A glutamate, the first of three consecutive acidic residues, marked a loop on the bacterial ribosome-binding ATPase YchF. This loop, the neighbouring strands and a leucine-rich helical surface formed the site for a designed antibody Fv. All structures and binding effects described here were computed and would need confirming by experiment.

Target: MFLDDLGLKESGLEKLIKASYRILGLQSFLTSGEDETRAWTIKIGTKAPQAAGKIHTDFERGFIKAEVVNYKDLLEQGSLAAAREKGLVGMEGKEYVVKDGDVILFRFNV

Starting design: VH: QVQLVQSGAEVKKPGASVKVSCKASGYTSTWILIHWVRQAPGQGLEWMGYINLARGVPKYNEKFRGKATMTSDTSASTAYMELSSLRSDDTAVYYCARQLLTRSYMDYWGQGTTVTVSS VL: DIVMTQSPSTLSASVGDRVTITCKASQDIDDYLAWYQQKPGKAPKLLISDASILRSGVPSRFSGSGSGTEFTLTISSLQPDDFATYFCQQSASSNRTFGQGTKLEIK

The two are predicted to dock like this:
């Protein structure tokens, strides 16, 4: 999934990993820091606060809300602002069930 | 470290064109926007547009549509801006600036390219 | 286009002063506002993102506040290095716009 969107070809190993995710009921979401964009593995059905907890345990407890856009929409629209103008960016609360390929900017109390 | 290095200063006559380059290094993802911002002598900052390196698609400030053409070489992590039909009021410093696609601000700036248009 | 209006255009102050620069947006931009510092002959430097987030390496005497249409940049105790021009910039729209700038000068 993410390797294709970074301009990398899907390999046989990558296809095996994707199939394993499906069997195990796993999916991925993305975050972006100043140095890198990173994918995080979660169980299907994980809510936004628990997803934040994959990054750091304190982030689950401090969760306020999440700014969410699917990576396909973000790339198609060309920028976060463009996606927002089309109503493709959600401000989501603690009941939000994270979807595969979500790009998430978490907001928390520290 | 993330760095944006721009091509050198240019002196041009009215009617000519100029192509400014901006090479990004220290960041391997193509999930960035490269913005172009101009600053005429003694003036403020004016946003000209950006190019999305992931898709190679520009977005222009309408004021500069037809004047500026923004392109990229994604494999070289380089953005270009060509200014056509130069006039003396195109004299300015032209900056490139990086924005991560997942952010909303320009976090790293090139050193600027001075373009001087004079007869 | 979203018009960003800064005030004052020029501000004279002394070392140690507390200074405040205001930026107004012509429409609600939530917190999609950045502040940049520019010294003569240099590229702008990002100070604050998302209206209030202080960037790494920026002195803690700088702070930002506001949301919606009205924003402020505050320097709590002015230092010699802070004499520069400051710009706000909105990114709520795909069409970015800057304020006209505020030149902070020594009194």
């Amino acid at each position: 999934m993410f390797l294709d969107d970074l301009g990398l070809k899907e390999s046989g190993l990558e296809k095996l990993i994707k199939a394993s995710y499906r069997i195990l009921g796993l999916q991925s979401f993305l975050t972006s820091g100043e140095d890198e964009t990173r994918a995080w593995t979660i169980k299907i059905g994980t809510k936004a606060p628990q997803a934040a907890g994959k990054i750091h345990t304190d982030f689950e407890r401090g969760f306020i809300k999440a700014e969410v856009v699917n990576y396909k929409d973000l790339l198609e629209q060309g920028s976060l602002a463009a996606a927002r103008e089309k109503g493709l960016v959600g401000m989501e609360g603690k009941e939000y069930v994270v979807k595969d390929g979500d790009v998430i900017l978490f907001r928390f109390n520290v | 470290q993330v760095q944006l290095v721009q091509s050198g200063a240019e002196v041009k006559k009215p009617g000519a064109s100029v192509k400014v380059s901006c090479k990004a290094s220290g960041y391997t993802s193509t999930w960035i926007l490269i913005h172009w911002v101009r600053q005429a002598p003694g003036q403020g900052l004016e946003w000209m547009g950006y190019i999305n390196l992931a898709r190679g698609v520009p977005k222009y400030n309408e004021k500069f549509r037809g004047k500026a053409t923004m392109t990229s070489d994604t494999s070289a992590s380089t953005a270009y801006m060509e200014l056509s039909s130069l006039r003396s009021d195109d004299t300015a410093v032209y900056y490139c600036a990086r924005q991560l696609l997942t952010r909303s601000y320009m976090d790293y700036w090139g050193q600027g390219t001075t373009v001087t248009v004079s007869s | 286009d979203i018009v960003m209006t800064q005030s004052p255009s020029t501000l004279s102050a002394s070392v140690g002063d507390r200074v405040t620069i205001t930026c107004k947006a012509s429409q609600d931009i939530d917190d999609y506002l950045a502040w940049y510092q520019q010294k003569p002959g240099k590229a702008p430097k990002l100070l604050i993102s998302d209206a209030s987030i202080l960037r790494s390496g920026v002195p803690s005497r700088f702070s930002g506040s506001g949301s919606g249409t009205e924003f402020t940049l505050t320097i709590s105790s002015l230092q010699p290095d802070d004499f520069a021009t400051y710009f706000c910039q909105q990114s709520a729209s795909s069409n970015r716009t800057f304020g006209q700038g505020t030149k902070l000068e020594i009194k």

Numbering is sequential along each chain; binder residues carry the prefix VH or VL, and unprefixed residues are the target's. Initially, VH Trp31 and VH Leu101 covered the helical leucines, VH Thr102 hydrogen-bonded to Ser32, and salt bridges joined VL Arg55 to Glu34 and VL Asp31 to Arg107.

Carrying VH Arg103→Gln, the binder formed a stronger predicted interaction than the starting design. The arginine had bonded to the Ser32 backbone and rested on Leu105, whereas glutamine only grazed the site. However, VH Thr102 and VL Arg55 gained hydrogen bonds to Ser32 and Glu34, respectively, suggesting that the smaller side chain let other residues settle. This mutant became the running best.

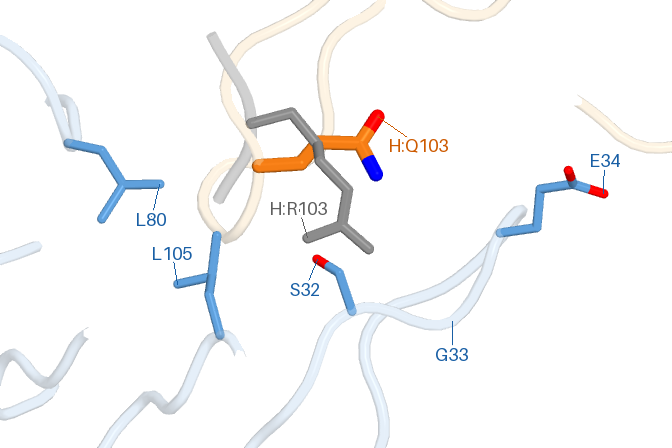
VH Arg103→Gln, with the old side chain gray, the new one orange, and target Ser32, Gly33, Glu34, Leu80 and Leu105 blue. In every panel, a dashed line is a polar contact in that particular model; only those that persist from model to model count as bonds in the text.

The VH Leu33→Phe mutant showed reduced predicted binding. Leucine had only brushed Gly78 and Ser79. The ring lay against Leu75 and Gly78, but the binder shifted and lost hydrogen bonds to Glu76, Gly78 and Ser79, probably the price of accommodating its bulk.

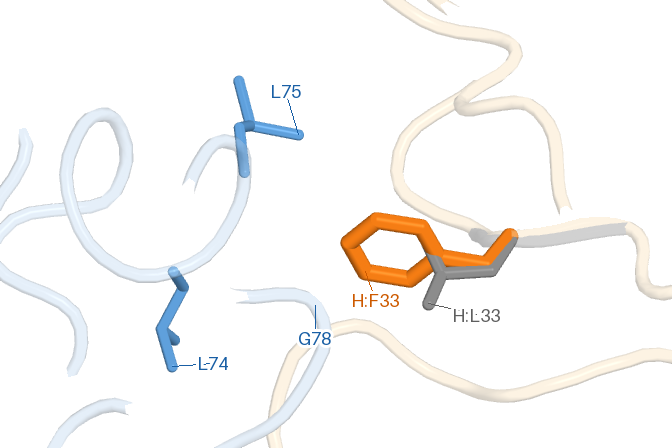
VH Leu33→Phe near Leu74, Leu75 and Gly78, with the old binder laid onto the new pose.

With VH Gln103→Arg and VL Arg96→Trp swapped in, the binder ended up far weaker in the prediction. It could not be placed reliably, so its contacts were unknown. Because the starting design had accommodated VH Arg103, suspicion fell on the tryptophan introduced near Ala81, or on the combination.

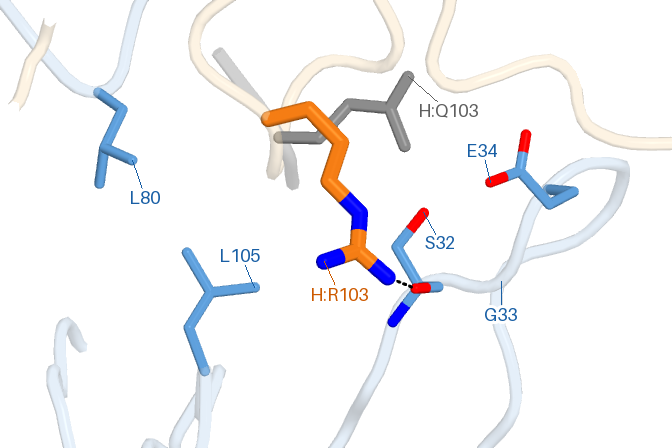
VH Gln103→Arg with Ser32, Gly33, Glu34, Leu80 and Leu105.

Computed binding after VL Arg55→Asn and VL Ser91→Trp was far worse than that of the running best, and no dependable structure emerged. One mutation removed the charge paired with Glu34, while the other put a large ring where serine had skimmed Ala81 and Arg84. Either could have been responsible.

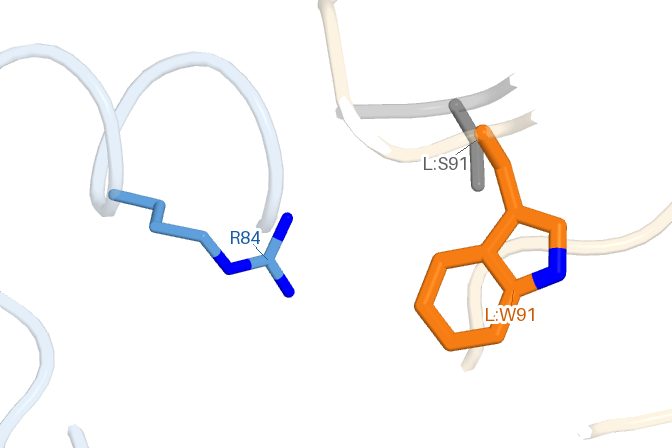
VL Ser91→Trp with Arg84.

For VH Leu33→Asn with VL Asp31→Arg, predicted affinity was diminished. The asparagine bonded to the Gly78 backbone, but the charge reversal replaced a salt bridge to Arg107 with likely repulsion from Arg84. The binder shifted, gaining some hydrogen bonds while losing those from VH Tyr50, VH Asn52 and VH Arg55 to Ser79, Gly78 and Glu76.

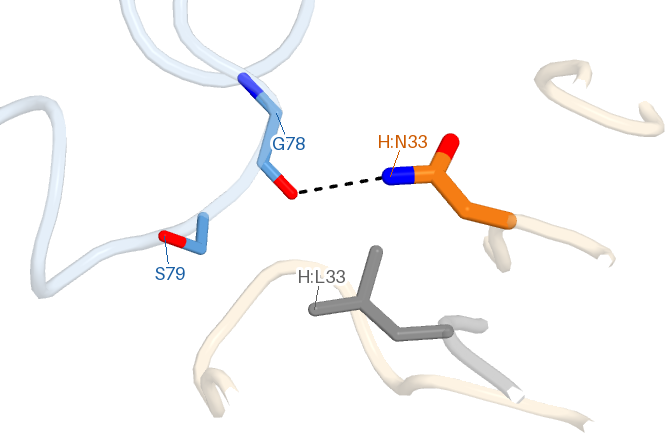
VH Leu33→Asn with Gly78 and Ser79.

Carrying VH Tyr27→Thr and VH Leu101→Met, the binder formed a weaker modelled interaction than the running best. Methionine extended the leucine's contact with Leu74 to Leu75 and Gly78. Threonine, apparently too short, kept neither the tyrosine's packing against Glu36 nor its bond to the Thr37 backbone.

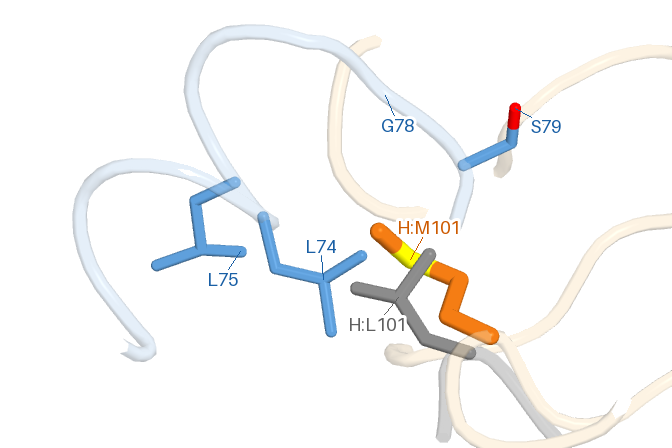
VH Leu101→Met with Leu74, Leu75, Gly78 and Ser79.

The mutant combining VH Leu33→Thr and VL Arg55→Gln showed greatly reduced predicted binding, with no trustworthy placement on the target. Neutral glutamine could not preserve the salt bridge to Glu34. This second severe loss on replacing VL Arg55 suggested that its charge mattered, although another mutation accompanied it each time.

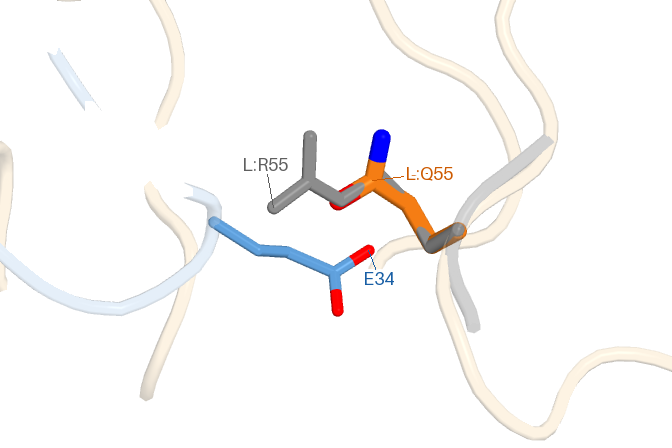
VL Arg55→Gln near Glu34, with the mutant laid onto the earlier design's pose.

With VH Leu101→Trp swapped in, the binder was predicted to be far weaker. Leucine had fitted against Leu74 on the helix, where there may have been no room for an indole. The mutant's position was too uncertain to confirm this.

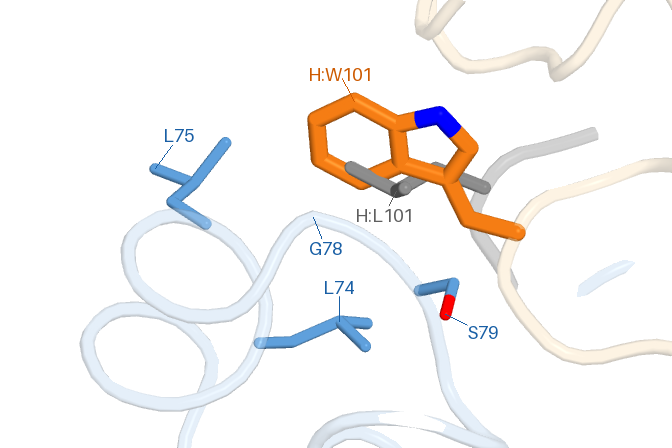
VH Leu101→Trp with Leu74, Leu75, Gly78 and Ser79.

Predicted binding after VH Thr30→Asp and VH Tyr108→Phe was worse than that of the running best. VH position 30 stayed peripheral, trading a faint contact with Leu6 for one with Lys9. Phenylalanine still lay against Asp35 but lacked the hydroxyl that had bonded to it, a plausible cost beside a carboxylate.

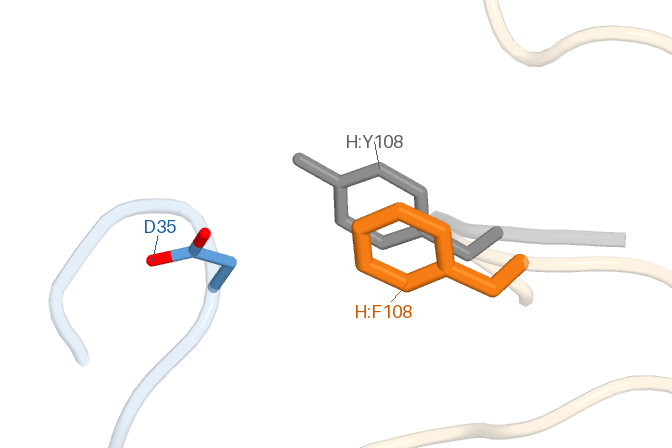
VH Tyr108→Phe with Asp35.

For VH Trp31→Asn with VH Thr102→Ile, computed affinity fell. Tryptophan had spanned the hydrophobic patch of Leu6, Leu30, Tyr71 and Leu75; asparagine reached only Asp5. Isoleucine packed more widely than threonine but gave up the hydrogen bonds to Ser32 and Thr37. Both changes may have contributed.

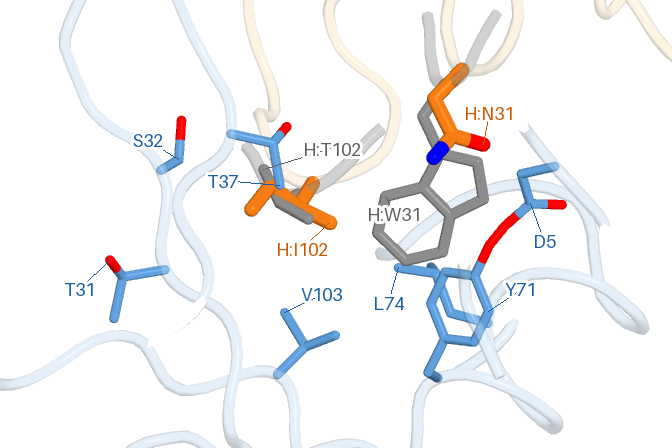
VH Thr102→Ile and VH Trp31→Asn with Asp5, Ser32, Thr37, Tyr71 and Val103.

Carrying VH Tyr27→His and VL Ser56→Tyr, the binder formed a weaker predicted interaction. Histidine lost the tyrosine's hold on Glu36 and Thr37. In VL, the new tyrosine leaned on Glu34 in place of serine's hydrogen bonds, and VL Arg55 lost its salt bridge. Both chains thus gave up polar contacts around the acidic loop.

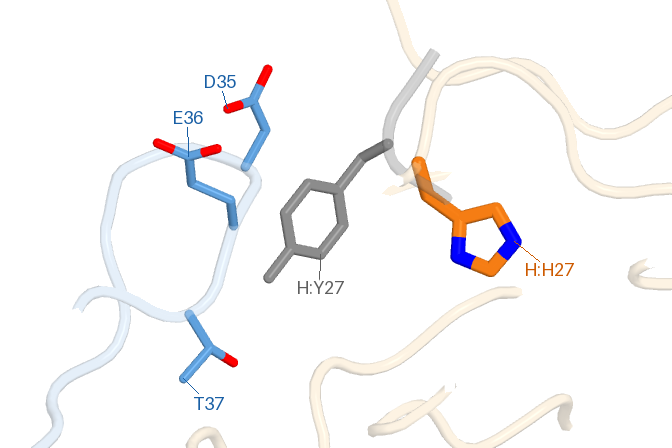
VH Tyr27→His with Asp35, Glu36 and Thr37.

The VL Tyr32→Asn mutant showed reduced computed binding. Tyrosine had offered both ring surface and hydrogen bonds to Glu67 and Arg84, whereas asparagine scarcely reached Arg84. Polarity without length seemed insufficient, despite contacts gained elsewhere.

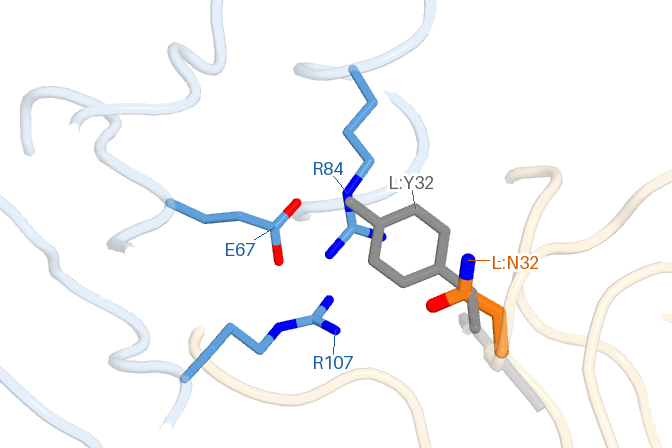
VL Tyr32→Asn with Glu67, Arg84 and Arg107.

With VH Met106→Ile and VL Asp31→Trp swapped in, the binder ended up stronger in the prediction, and both were carried forward. Tryptophan exchanged the salt bridge for packing across Lys65, Met91 and Arg107, whose long side chains offer nonpolar surface to a ring. VL Ala92 gained a bond to Arg84, while bonds to Ser32 and Thr37 were lost. Neither residue at VH position 106 touched the target steadily, but an indirect contribution could not be excluded.

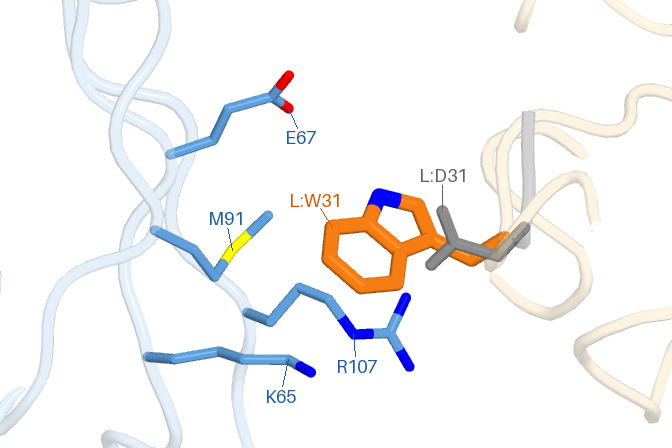
VL Asp31→Trp with Lys65, Glu67, Met91 and Arg107.

Modelled binding after VH Leu33→Asn and VH Asn52→Leu was better, making this mutant the running best. The hydrogen bond to the Gly78 backbone passed from VH position 52 to 33, packing on Leu75 and Ser79 grew, and VH Tyr27 regained its bond to Thr37. VH Asn33 had earlier appeared in a weaker mutant, so its value probably depended on the accompanying residues.

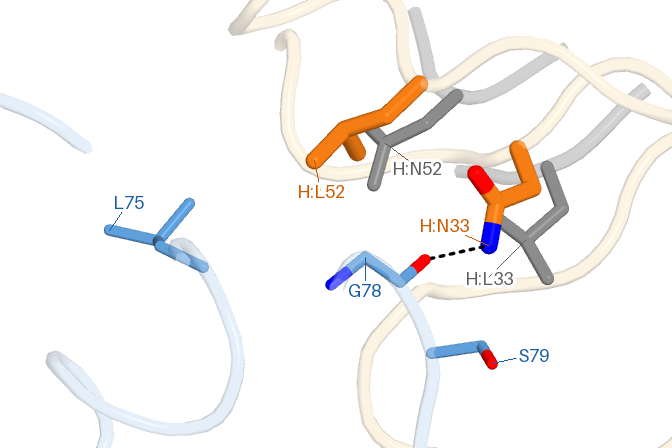
VH Leu33→Asn and VH Asn52→Leu with Leu75, Gly78 and Ser79.

For VH Leu101→Trp with VH Gln103→Leu, predicted affinity dropped sharply, and the complex could not be modelled with confidence. The replaced residues had rested on Leu74 and Leu75, and on Ser32, respectively. Tryptophan alone had already been very damaging and was the likelier cause.

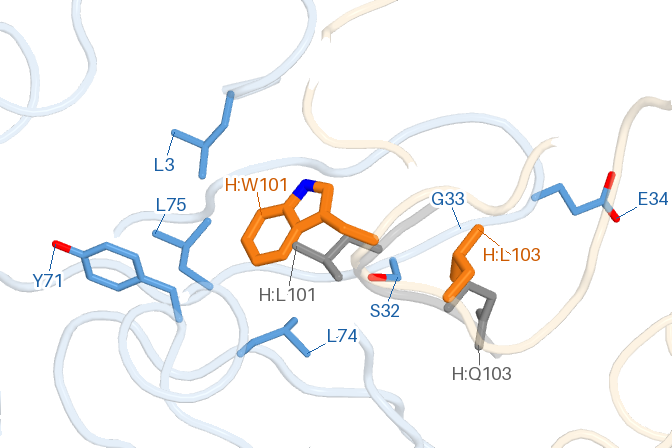
VH Leu101→Trp and VH Gln103→Leu with Ser32, Glu34, Tyr71, Leu74 and Leu75.

Carrying VH Thr102→Ile alone, the binder formed a weaker computed interaction. In the running best, threonine again bonded to Ser32 as well as Thr37. Isoleucine lost these bonds while adding contact with Thr31 and Leu74, and VH Asp107 came near the like-charged Asp35. Extra nonpolar surface apparently did not repay the loss.

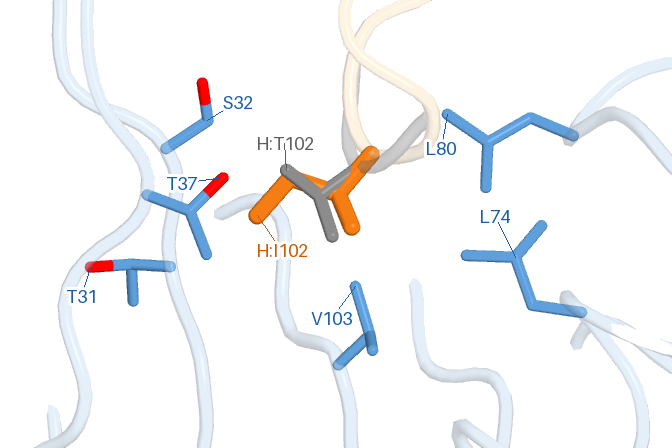
VH Thr102→Ile with Thr31, Ser32, Thr37, Leu74 and Val103.

The VH Arg55→Phe mutant showed greatly reduced predicted binding. Arginine had bonded to the backbone of Leu75 and Glu76 at the end of a helix, where exposed carbonyls generally welcome a positive donor. Phenylalanine touched Leu75 but could donate no such bonds, and VH Tyr27 also lost contacts with Glu36 and Thr37.

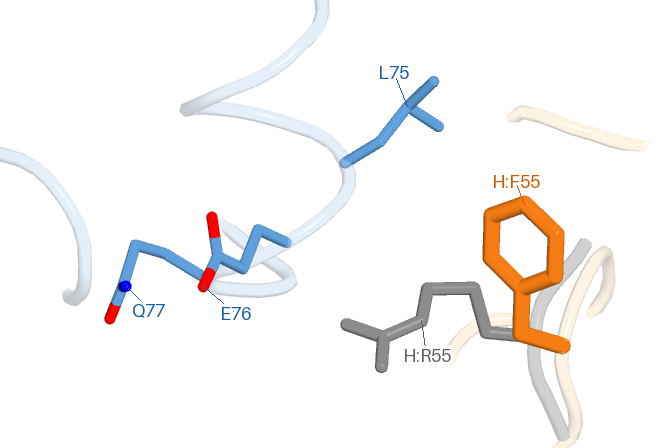
VH Arg55→Phe with Leu75, Glu76 and Gln77.

Predicted binding after VH Thr102→Val and VL Ala92→Val was worse than that of the running best. VL position 92 remained in only glancing contact. In VH, valine kept threonine's shape and its packing against Thr37 and Val103 but lost its hydrogen bonds, again pointing to the hydroxyl without isolating it.

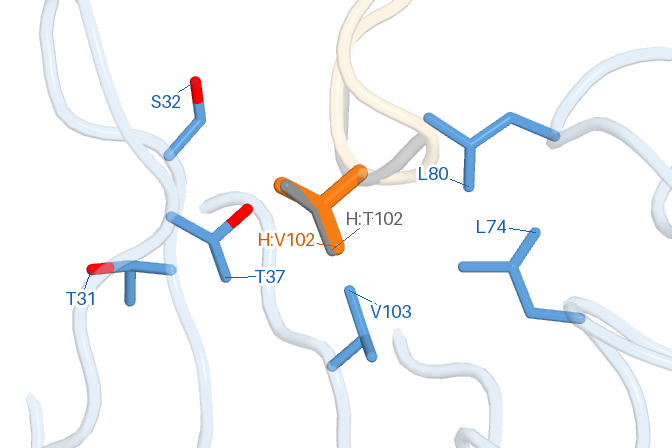
VH Thr102→Val with Thr31, Ser32, Thr37, Leu74 and Val103.

The best design of the series combined VH Leu33→Asn, VH Asn52→Leu, VH Arg103→Gln, VH Met106→Ile and VL Asp31→Trp. It was predicted to bind far better than the start, through a confidently modelled interface.

Final design: VH: QVQLVQSGAEVKKPGASVKVSCKASGYTSTWINIHWVRQAPGQGLEWMGYILLARGVPKYNEKFRGKATMTSDTSASTAYMELSSLRSDDTAVYYCARQLLTQSYIDYWGQGTTVTVSS VL: DIVMTQSPSTLSASVGDRVTITCKASQDIDWYLAWYQQKPGKAPKLLISDASILRSGVPSRFSGSGSGTEFTLTISSLQPDDFATYFCQQSASSNRTFGQGTKLEIK

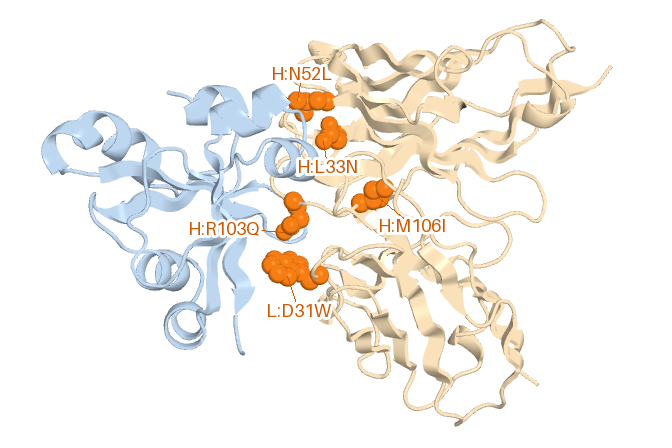
The final complex, with the target pale blue, the binder pale orange and side chains that differ from the start as orange spheres.

At the acidic loop and its flanks, the predictions favored hydrogen-bond donors: threonine at VH 102 for Ser32 and Thr37, tyrosines at VH 27 and VH 108, serine at VL 56, and arginine at VL 55, whose salt bridge finally went to Asp35. Along the helical surface they favored tryptophan at VH 31 and a modest leucine at VH 101, bordered by arginine at VH 55 and asparagine at VH 33 (paired with VH Leu52) bonding to the target backbone. Aromatic rings at VL 31 and VL 32 suited the long side chains around Arg107 and Arg84.

Single mutations gave the firmest support, to VH Arg55, VH Leu101, VH Thr102, VH Gln103 and VL Tyr32; the other preferences were inferred from paired changes. The predictions disfavored large rings at VH 33 and VH 101, arginine at VH 103 and probably at VL 31, and the exchange of well-placed hydrogen bonds at VH 55 or VH 102 for nonpolar contact.